Redesigning a minibinder for an AbrB/MazE/SpoVT family protein

The target is an AbrB/MazE/SpoVT family DNA-binding domain-containing protein from Bacillaceae, possibly just one domain of it: MIFYKKISKTGQINLPKEICTELNLIDGEYLFIYKHQNSIVIEKQHENVTFNQCIFRNGKVSIPVELRKLTDITQNTLLEVQNKKSNEKIIITPVKDKLLS

The starting design is a minibinder of 88 residues: GLLAARPSRRDRRRIEELIREYRRRAPYFRPLRLPPEEAREYMRRTREDLRGPGGARRAIELLESFIATGVVSRHREELVRELERALR

The two are predicted to dock like this:
């Protein structure tokens, strides 16, 4: 199941409620967040506890500006958000420029 | 300097406010780590943006993002120091 979202000015993204429910995300918990290729990955668990984390609050996470800059994500970037069910990961991928022109 | 154009008086005050808030909050932030290659690329692109048109507004947005994401890193501290120097 695929959802489309944009970030706020400060990098906040509303995670789709369906995904939050499926992954049983709890308000106030820390999630792991990292860049993989041209996507941002968010997941509940990770073997390496030194991986970067973000807080999940009020249905939202804030994507660090570093990851946004490296993936060219701005307020105008349409983001494809999906749950990779087999890995329990949230994958956030910028949509190609032709959808934004 | 990091800000090629001198910021307006209003923008200068806002940047100073945000730096103070960042420094007040930073001891409680979690670390952010990037691979060295990504950290270098991020810094290069960010400095380029800050040196370009609208640098003061971009600095405000950057600092607001630093506070909103609640992480700390050596590259963020370096940028904050560079912004402080640019205001003097």
């Amino acid at each position: 199941m695929i959802f489309y979202k944009k970030i706020s000015k400060t990098g906040q993204i509303n995670l789709p409620k369906e995904i939050c429910t499926e992954l049983n995300l709890i308000d106030g918990e820390y999630l792991f967040i990292y860049k993989h290729q041209n996507s941002i990955v968010i997941e509940k668990q990770h073997e390496n506890v030194t991986f970067n984390q973000c807080i999940f609050r009020n249905g939202k996470v804030s994507i660090p500006v570093e990851l946004r800059k490296l993936t060219d994500i701005t307020q105008n970037t349409l983001l494809e958000v999906q749950n990779k069910k087999s890995n329990e990961k949230i994958i956030i991928t910028p949509v190609k420029d032709k959808l934004l022109s | 300097g990091l800000l090629a154009a001198r910021p307006s008086r209003r923008d200068r005050r806002r940047i100073e406010e945000l730096i103070r808030e960042y420094r007040r909050r930073a001891p409680y932030f979690r670390p952010l780590r990037l691979p060295p290659e990504e950290a270098r690329e991020y810094m290069r692109r960010t400095r380029e943006d800050l040196r370009g048109p609208g640098g003061a507004r971009r600095a405000i947005e950057l600092l607001e993002s630093f506070i909103a994401t609640g992480v700390v890193s050596r590259h963020r501290e370096e940028l904050v120091r560079e912004l402080e120097r640019a205001l003097r």

The site centers on a short target helix running from V65 to L70, which offers both hydrophobic surface and the charged side chains E66, R68 and K69. Around it lie the target's strand residues Y30, K35, Q53 and S62, and loop residues including K9, N52, P64 and D72. The binder meets this surface with a loop spanning positions 30 to 34 and with its second, third and fourth helices.

Every structure and outcome here comes from a computer model, and none has been confirmed by experiment. Each round alters the working design, meaning the best design so far, and is judged against it.

Round 1. When F to W at position 66 is modeled, the complex is about as stable as before. In the binder's third helix, F66 rests against the target's V65, whereas the larger tryptophan only grazes target V65 and E66. The bigger ring apparently finds nothing more to grip, and F66 stays.

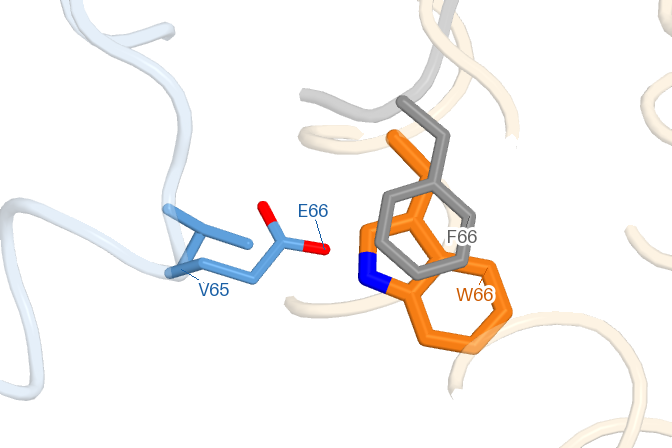
F to W at binder position 66 beside target V65 and E66, with the old side chain in gray, the new one in orange and target residues in blue. These views use one predicted model apiece and draw its polar contacts as dashes; the text counts only contacts that most of the models share.

Round 2. With R to Y at position 58 installed, the design is predicted to be a better binder. The arginine, in the third helix, has no lasting contact with the target, while the tyrosine hydrogen-bonds to the target's K69. A hydroxyl can accept a hydrogen bond from lysine, and the swap also removes a positive charge from that lysine's neighborhood, so either effect could explain the gain. Y58 joins the working design.

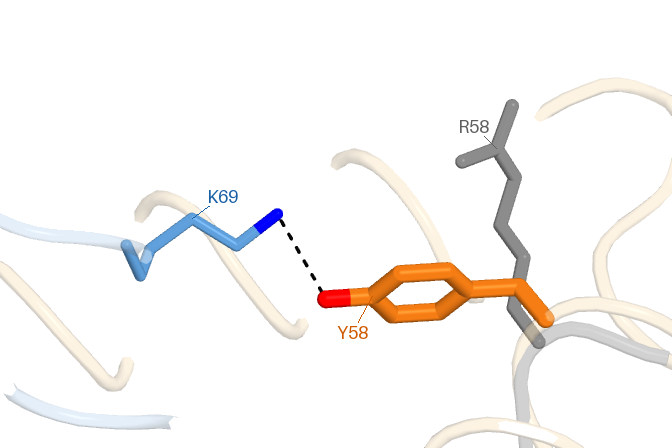
R to Y at binder position 58, shown with target K69.

Round 3. After L to M at position 34, E to L at position 38 and H to G at position 75, predicted binding is far worse than that of the working design. In the loop, methionine lies against the target's E66 as leucine did. L38, in the second helix, still touches target L70 but cannot form the glutamate's salt bridge to target K35. In the fourth helix, glycine gives up the histidine's packing and hydrogen bond with target E66. The lost polar contacts are plausible causes, though their shares cannot be separated. All three changes are dropped.

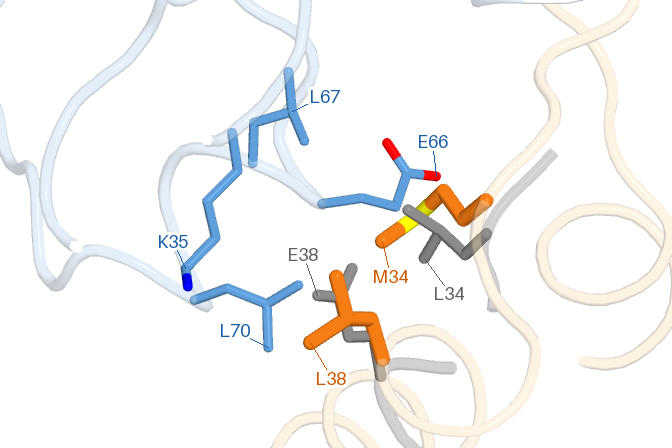
L to M at binder position 34 and E to L at position 38, with target K35, E66, L67 and L70.

Round 4. If R to Y at position 30, L to T at position 34 and D to G at position 49 are made, the binder is expected to bind far worse. The model cannot place this variant reliably, so there are no new contacts to read. In the working design, binder R30 lies against the target's Y30 and hydrogen-bonds to its Q53, L34 touches its E66, and D49 in the second helix forms a salt bridge with its K69. Disturbing all of these at once may be too much, and the variant is set aside.

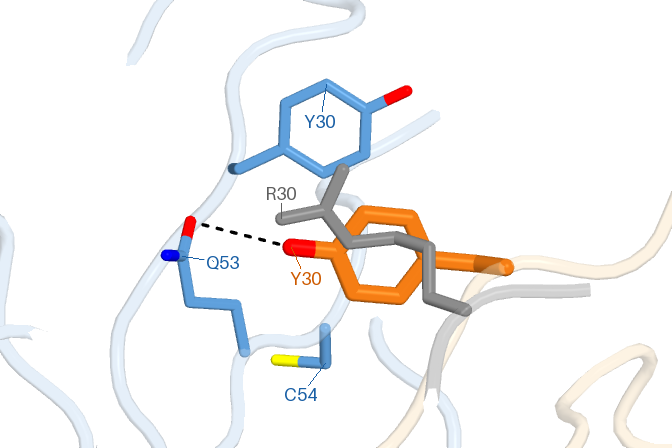
R to Y at binder position 30, with target Y30, Q53 and C54.

Round 5. Next comes R to Y at position 47, which leaves predicted binding essentially unchanged. This second-helix position makes no sustained contact with the target as either residue. The substitution is the same as in round 2, but here the tyrosine finds no partner. R47 remains.

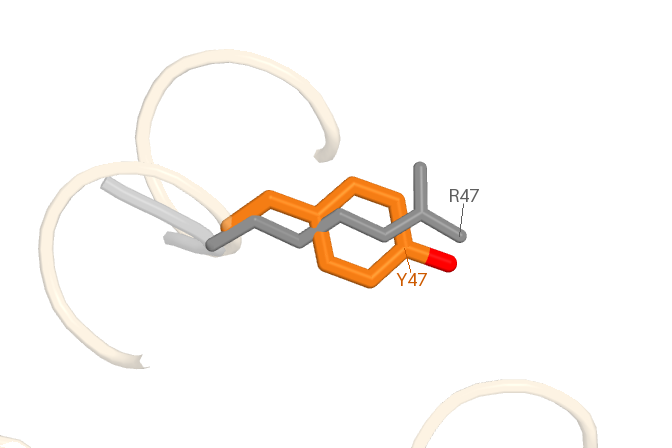
R to Y at binder position 47, with no target residue near enough to draw.

Round 6. When R to Q at position 33, T to M at position 69 and R to H at position 76 are modeled, the complex is greatly destabilized. Position 33 keeps its hydrogen bond to the target's N52, as befits a bond made through the backbone. At 69, in the third helix, packing shifts from target S62 and P64 to P64 and V65. At 76, in the fourth helix, a salt bridge to target E66 becomes a hydrogen bond, and binder L32 also loses touch with that glutamate. A weaker hold on E66 is one possible reading, but no single change can be blamed, and none is kept.

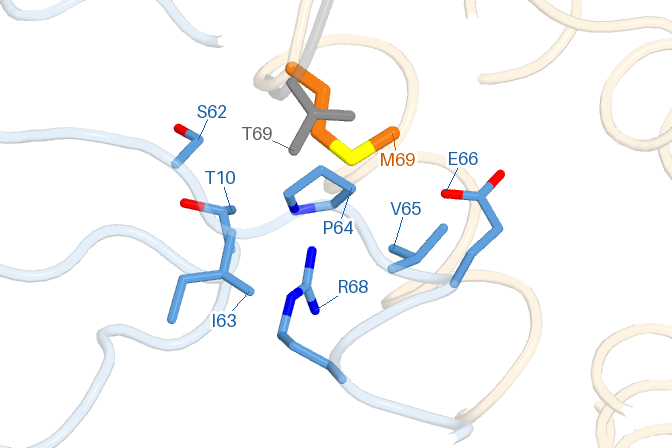
T to M at binder position 69, with nearby target residues including S62, P64, V65 and E66.

Round 7. With V to Q at position 71 installed, the model predicts an equivalent binder. The valine, in the loop after the third helix, has no regular partner on the target. Glutamine reaches the backbone of target Q53 and forms a hydrogen bond, while binder T69 loses its packing on target P64. Gain and loss may cancel, and the working design keeps V71.

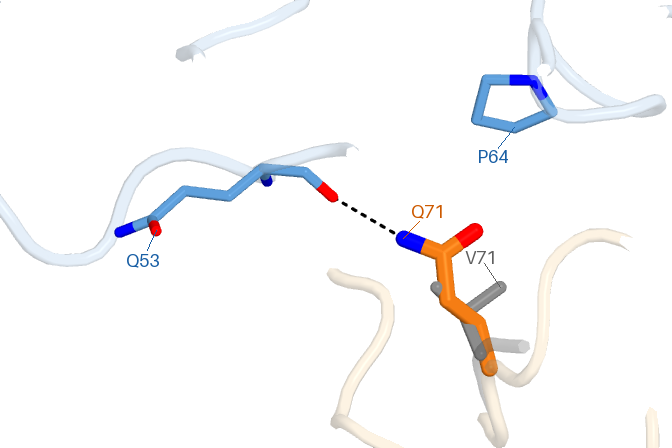
V to Q at binder position 71, with target Q53 and P64.

Round 8. Following R to E at position 30, L to I at position 32 and E to S at position 38, computed binding falls far below that of the working design. Binder E30 only skims the target's Y30 and lacks the hydrogen bond to Q53. Leucine at loop position 32 spans target N52, P64 and E66, but isoleucine, which branches nearer the backbone, keeps only N52. Serine at 38 loses the salt bridge to target K35 and hardly reaches L70. Each change thins the interface, so the penalty may well be shared. The set is discarded.

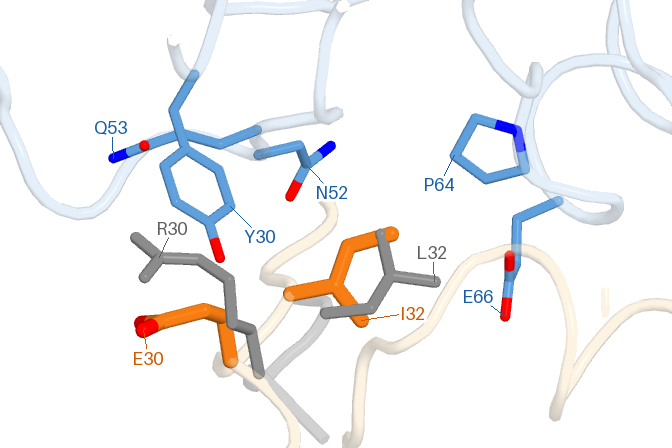
L to I at binder position 32 and R to E at position 30, with target Y30, N52, Q53, P64 and E66.

Round 9. If R to E at position 45 is made, the binder is expected to bind about equally well. From the second helix, R45 lies along the target's K69, hydrogen-bonds to its backbone and forms a salt bridge with target D72. The glutamate merely brushes K69. The contacts do not explain why so much can go at no clear cost, a reminder that a well-connected residue need not be essential. R45 is retained.

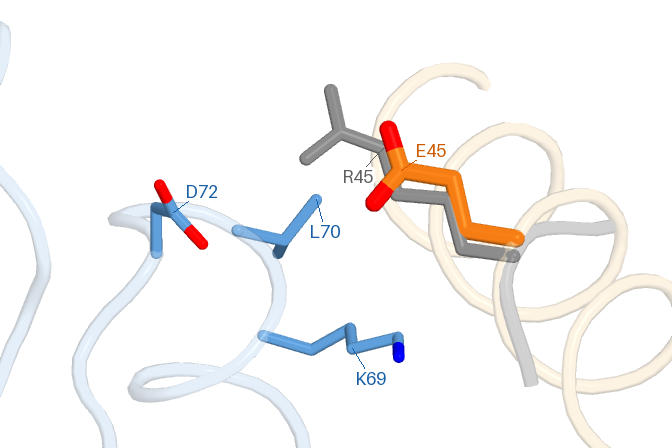
R to E at binder position 45, with target K69, L70 and D72.

Round 10. Combining Y to F at position 42, E to G at position 64 and R to Y at position 76 gives a large predicted regression. F42, in the second helix, covers target V65, E66 and K69 just as tyrosine did. Glycine removes the light touch of binder E64 on target K9 and T10, and may loosen the third helix. Y76 packs against target V65 and E66 and hydrogen-bonds to the latter, but the salt bridge is gone, as is binder H75's hold on that glutamate. Binder R30 gains packing on target Q53, evidently not enough to compensate. The working design stands.

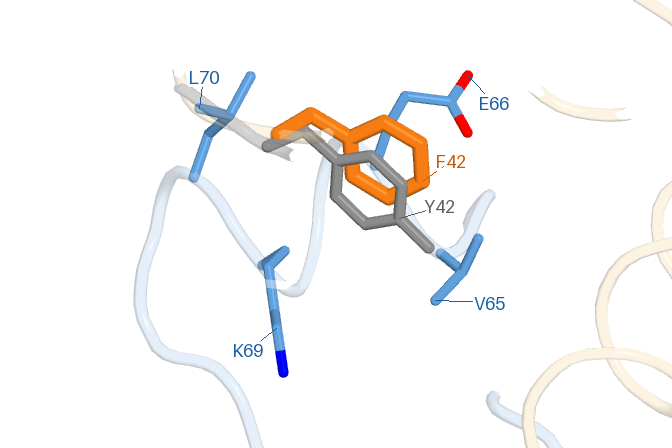
Y to F at binder position 42, with target V65, E66, K69 and L70.

Round 11. When L to P at position 32, E to N at position 41 and R to Q at position 76 are modeled, the complex becomes much less stable. Proline keeps target N52 but lets go of P64 and E66. In the second helix, E41 rests on target L70, which the shorter asparagine scarcely reaches. Q76 has only a faint contact with target E66. Elsewhere, binder H75 comes away from that glutamate and binder T69 from target S62, although binder S73 picks up a hydrogen bond to E66. A poor result again accompanies erosion around target E66, and the changes are dropped.

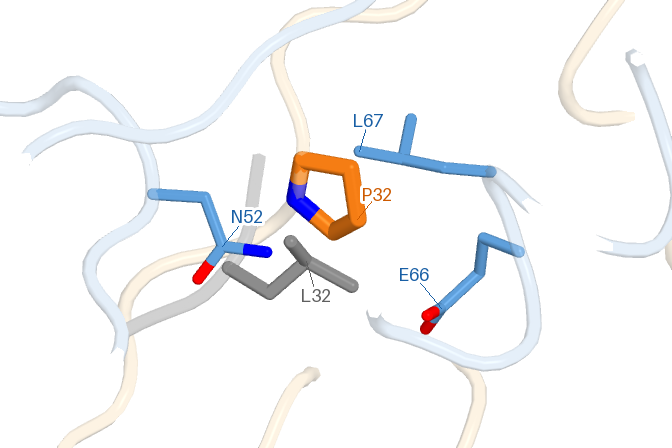
L to P at binder position 32, with the old binder laid onto the new pose and target N52, E66 and L67 drawn.

Round 12. With R to S at position 30 installed, the design is predicted to be a weaker binder. Serine is too short to lie properly against the target's Y30, and the hydrogen bond to target Q53 disappears. Because this change comes alone, it shows that binder R30 matters in the model. Arginine probably suits the spot because it can lie along an aromatic ring while donating hydrogen bonds from its tip. It stays.

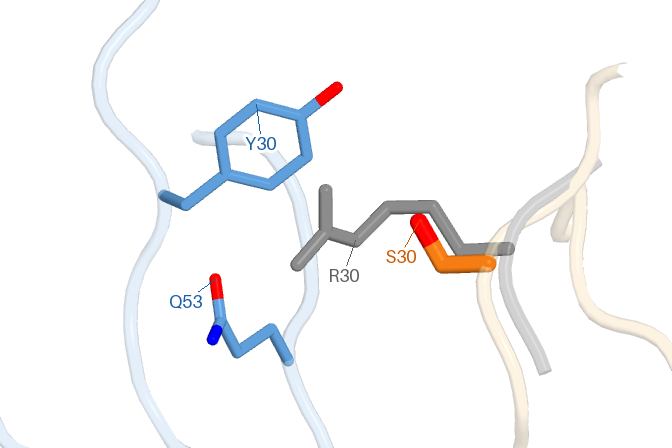
R to S at binder position 30, with target Y30 and Q53.

Round 13. After L to P at position 62, predicted binding is far poorer than that of the working design. Binder L62 sits within the third helix and packs against the target's V65, while the proline variant yields no trustworthy pose. Proline lacks the backbone hydrogen that a helix needs, so the damage may be to the binder's fold as much as to this contact. L62 is kept.

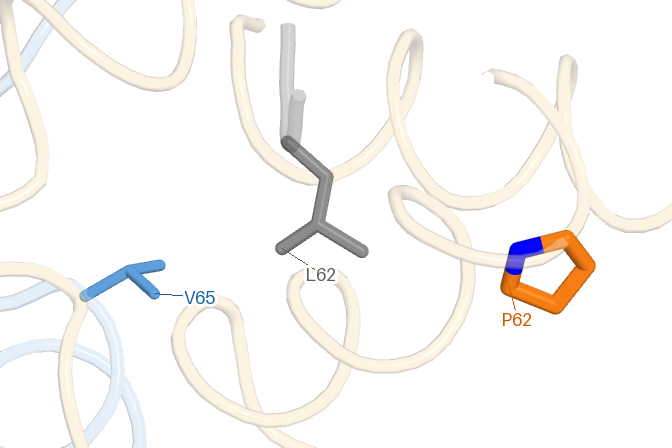
L to P at binder position 62 near target V65, with the variant laid onto the earlier design's pose.

Round 14. If Y to F at position 42, T to D at position 69 and V to F at position 71 are made, the binder is expected to bind better. F42 preserves the packing on target V65, E66 and K69. D69 keeps target P64, loses S62 and brings its negative charge close to that of target E66, which would normally be unfavorable. F71 packs against target N52 and P64, which valine did not engage. Meanwhile, binder R33 gains packing on target T50, and binder R30 now hydrogen-bonds to the backbone of target Q53. The new aromatic contact is an appealing explanation, since rings stack well on proline, but it is not tested alone. All three changes enter the working design.

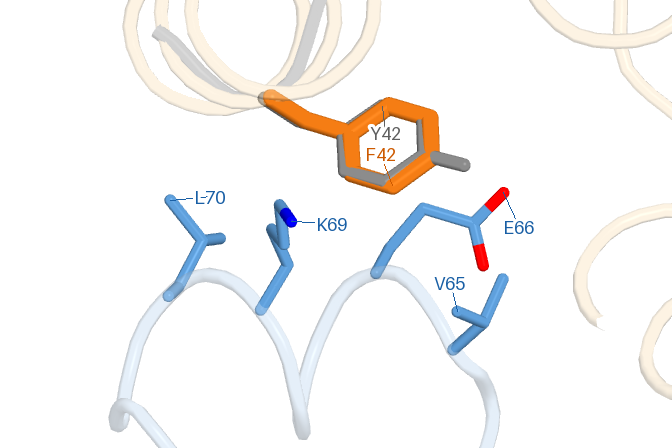
Y to F at binder position 42, alongside target V65, E66, K69 and L70.

Round 15. Changing F to H at position 66 makes no real difference to predicted binding. Like tryptophan in round 1, histidine only grazes target V65 and E66. Binder R33 gains a hydrogen bond to the backbone of target T50, and binder D69 slips off target P64. With both a larger and a more polar ring tolerated, the phenylalanine's packing on V65 seems to contribute little. F66 remains.

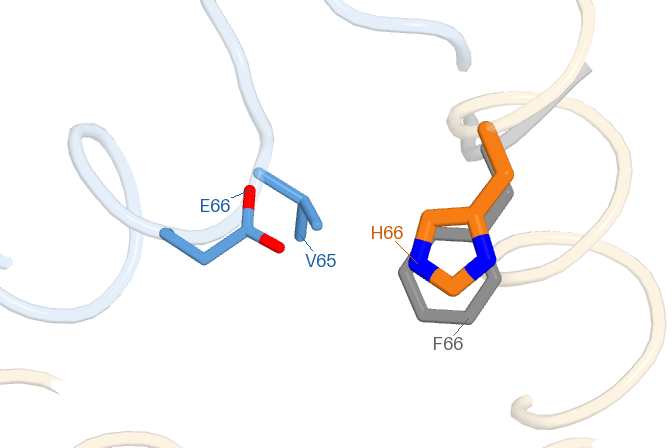
F to H at binder position 66, with target V65 and E66.

Round 16. When S to E at position 65 is modeled, the complex is destabilized. This third-helix serine hydrogen-bonds to the target's R68. Glutamate makes that a salt bridge and packs on target V65, and binder D69 gains a hydrogen bond to the V65 backbone. However, binder L62 loses target V65, binder E64 loses a salt bridge to target K9, and binder F71 loses target N52. The longer side chain seems to win its charge pair by displacing its neighbors, so S65 stays.

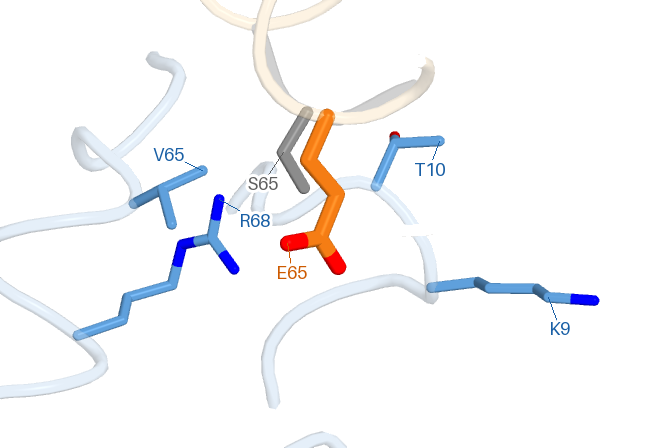
S to E at binder position 65, with target K9, T10, V65 and R68.

Round 17. With R to W at position 30, E to W at position 38 and F to L at position 71 installed, the model predicts a much weaker binder. W30 hardly meets the target's Y30 and lacks the hydrogen bond to the Q53 backbone. W38 spreads over target K35, L67 and L70 but forfeits the salt bridge. L71 holds target P64 without reaching N52, and binder D69 loses P64. The added bulk apparently cannot replace the specific contacts surrendered, and none of these changes is carried forward.

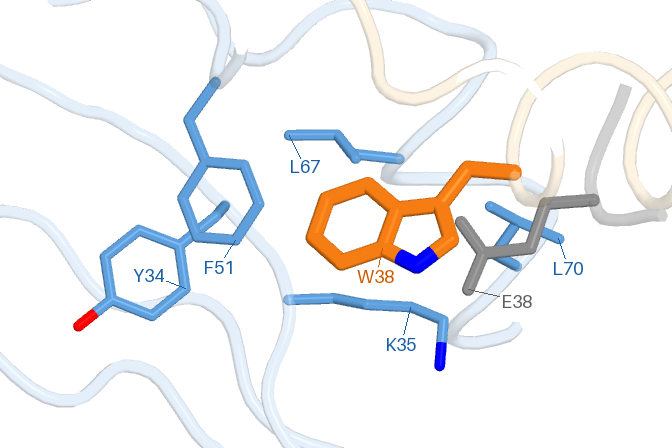
E to W at binder position 38, with target Y34, K35, F51, L67 and L70.

The best design overall is the one from round 14, carrying F42, Y58, D69 and F71. It has a confidently modeled interface and is predicted to bind far better than the start.

Its sequence is: GLLAARPSRRDRRRIEELIREYRRRAPYFRPLRLPPEEAREFMRRTREDLRGPGGARYAIELLESFIADGFVSRHREELVRELERALR

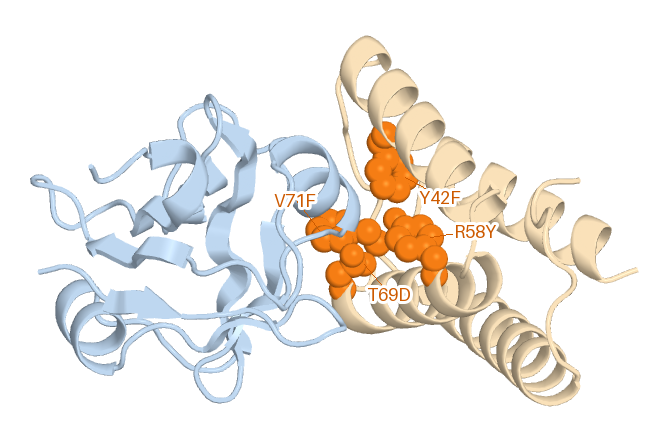
The whole final complex, with the target in pale blue, the binder in pale orange and the side chains that differ from the start as orange spheres.

So what does this target want? The predictions favor a binder that surrounds the target's short helix and holds the surface beside it. Single changes give the clearest guidance on binder positions: arginine at 30 to meet target Y30 and Q53, tyrosine at 58 to hydrogen-bond with target K69, a small polar serine at 65 facing target R68, and leucine rather than proline at 62 against target V65.

Grouped changes add less certain preferences. They favor binder H75 and a positively charged R76 at target E66, leucine at 32 spanning target N52, P64 and E66, and glutamate at 38 paired with target K35. The best design also has aromatic rings at 42, over the target helix, and at 71, over target N52 and P64. Its D69 arrives in company and may simply be tolerated. Binder positions 45, 47 and 66 accept the substitutions tried without predicted gain or loss.

The predictions argue against proline inside the third helix, against giving up the charge pairs with target E66 and K35, and against a longer side chain that gains a contact at the expense of those around it.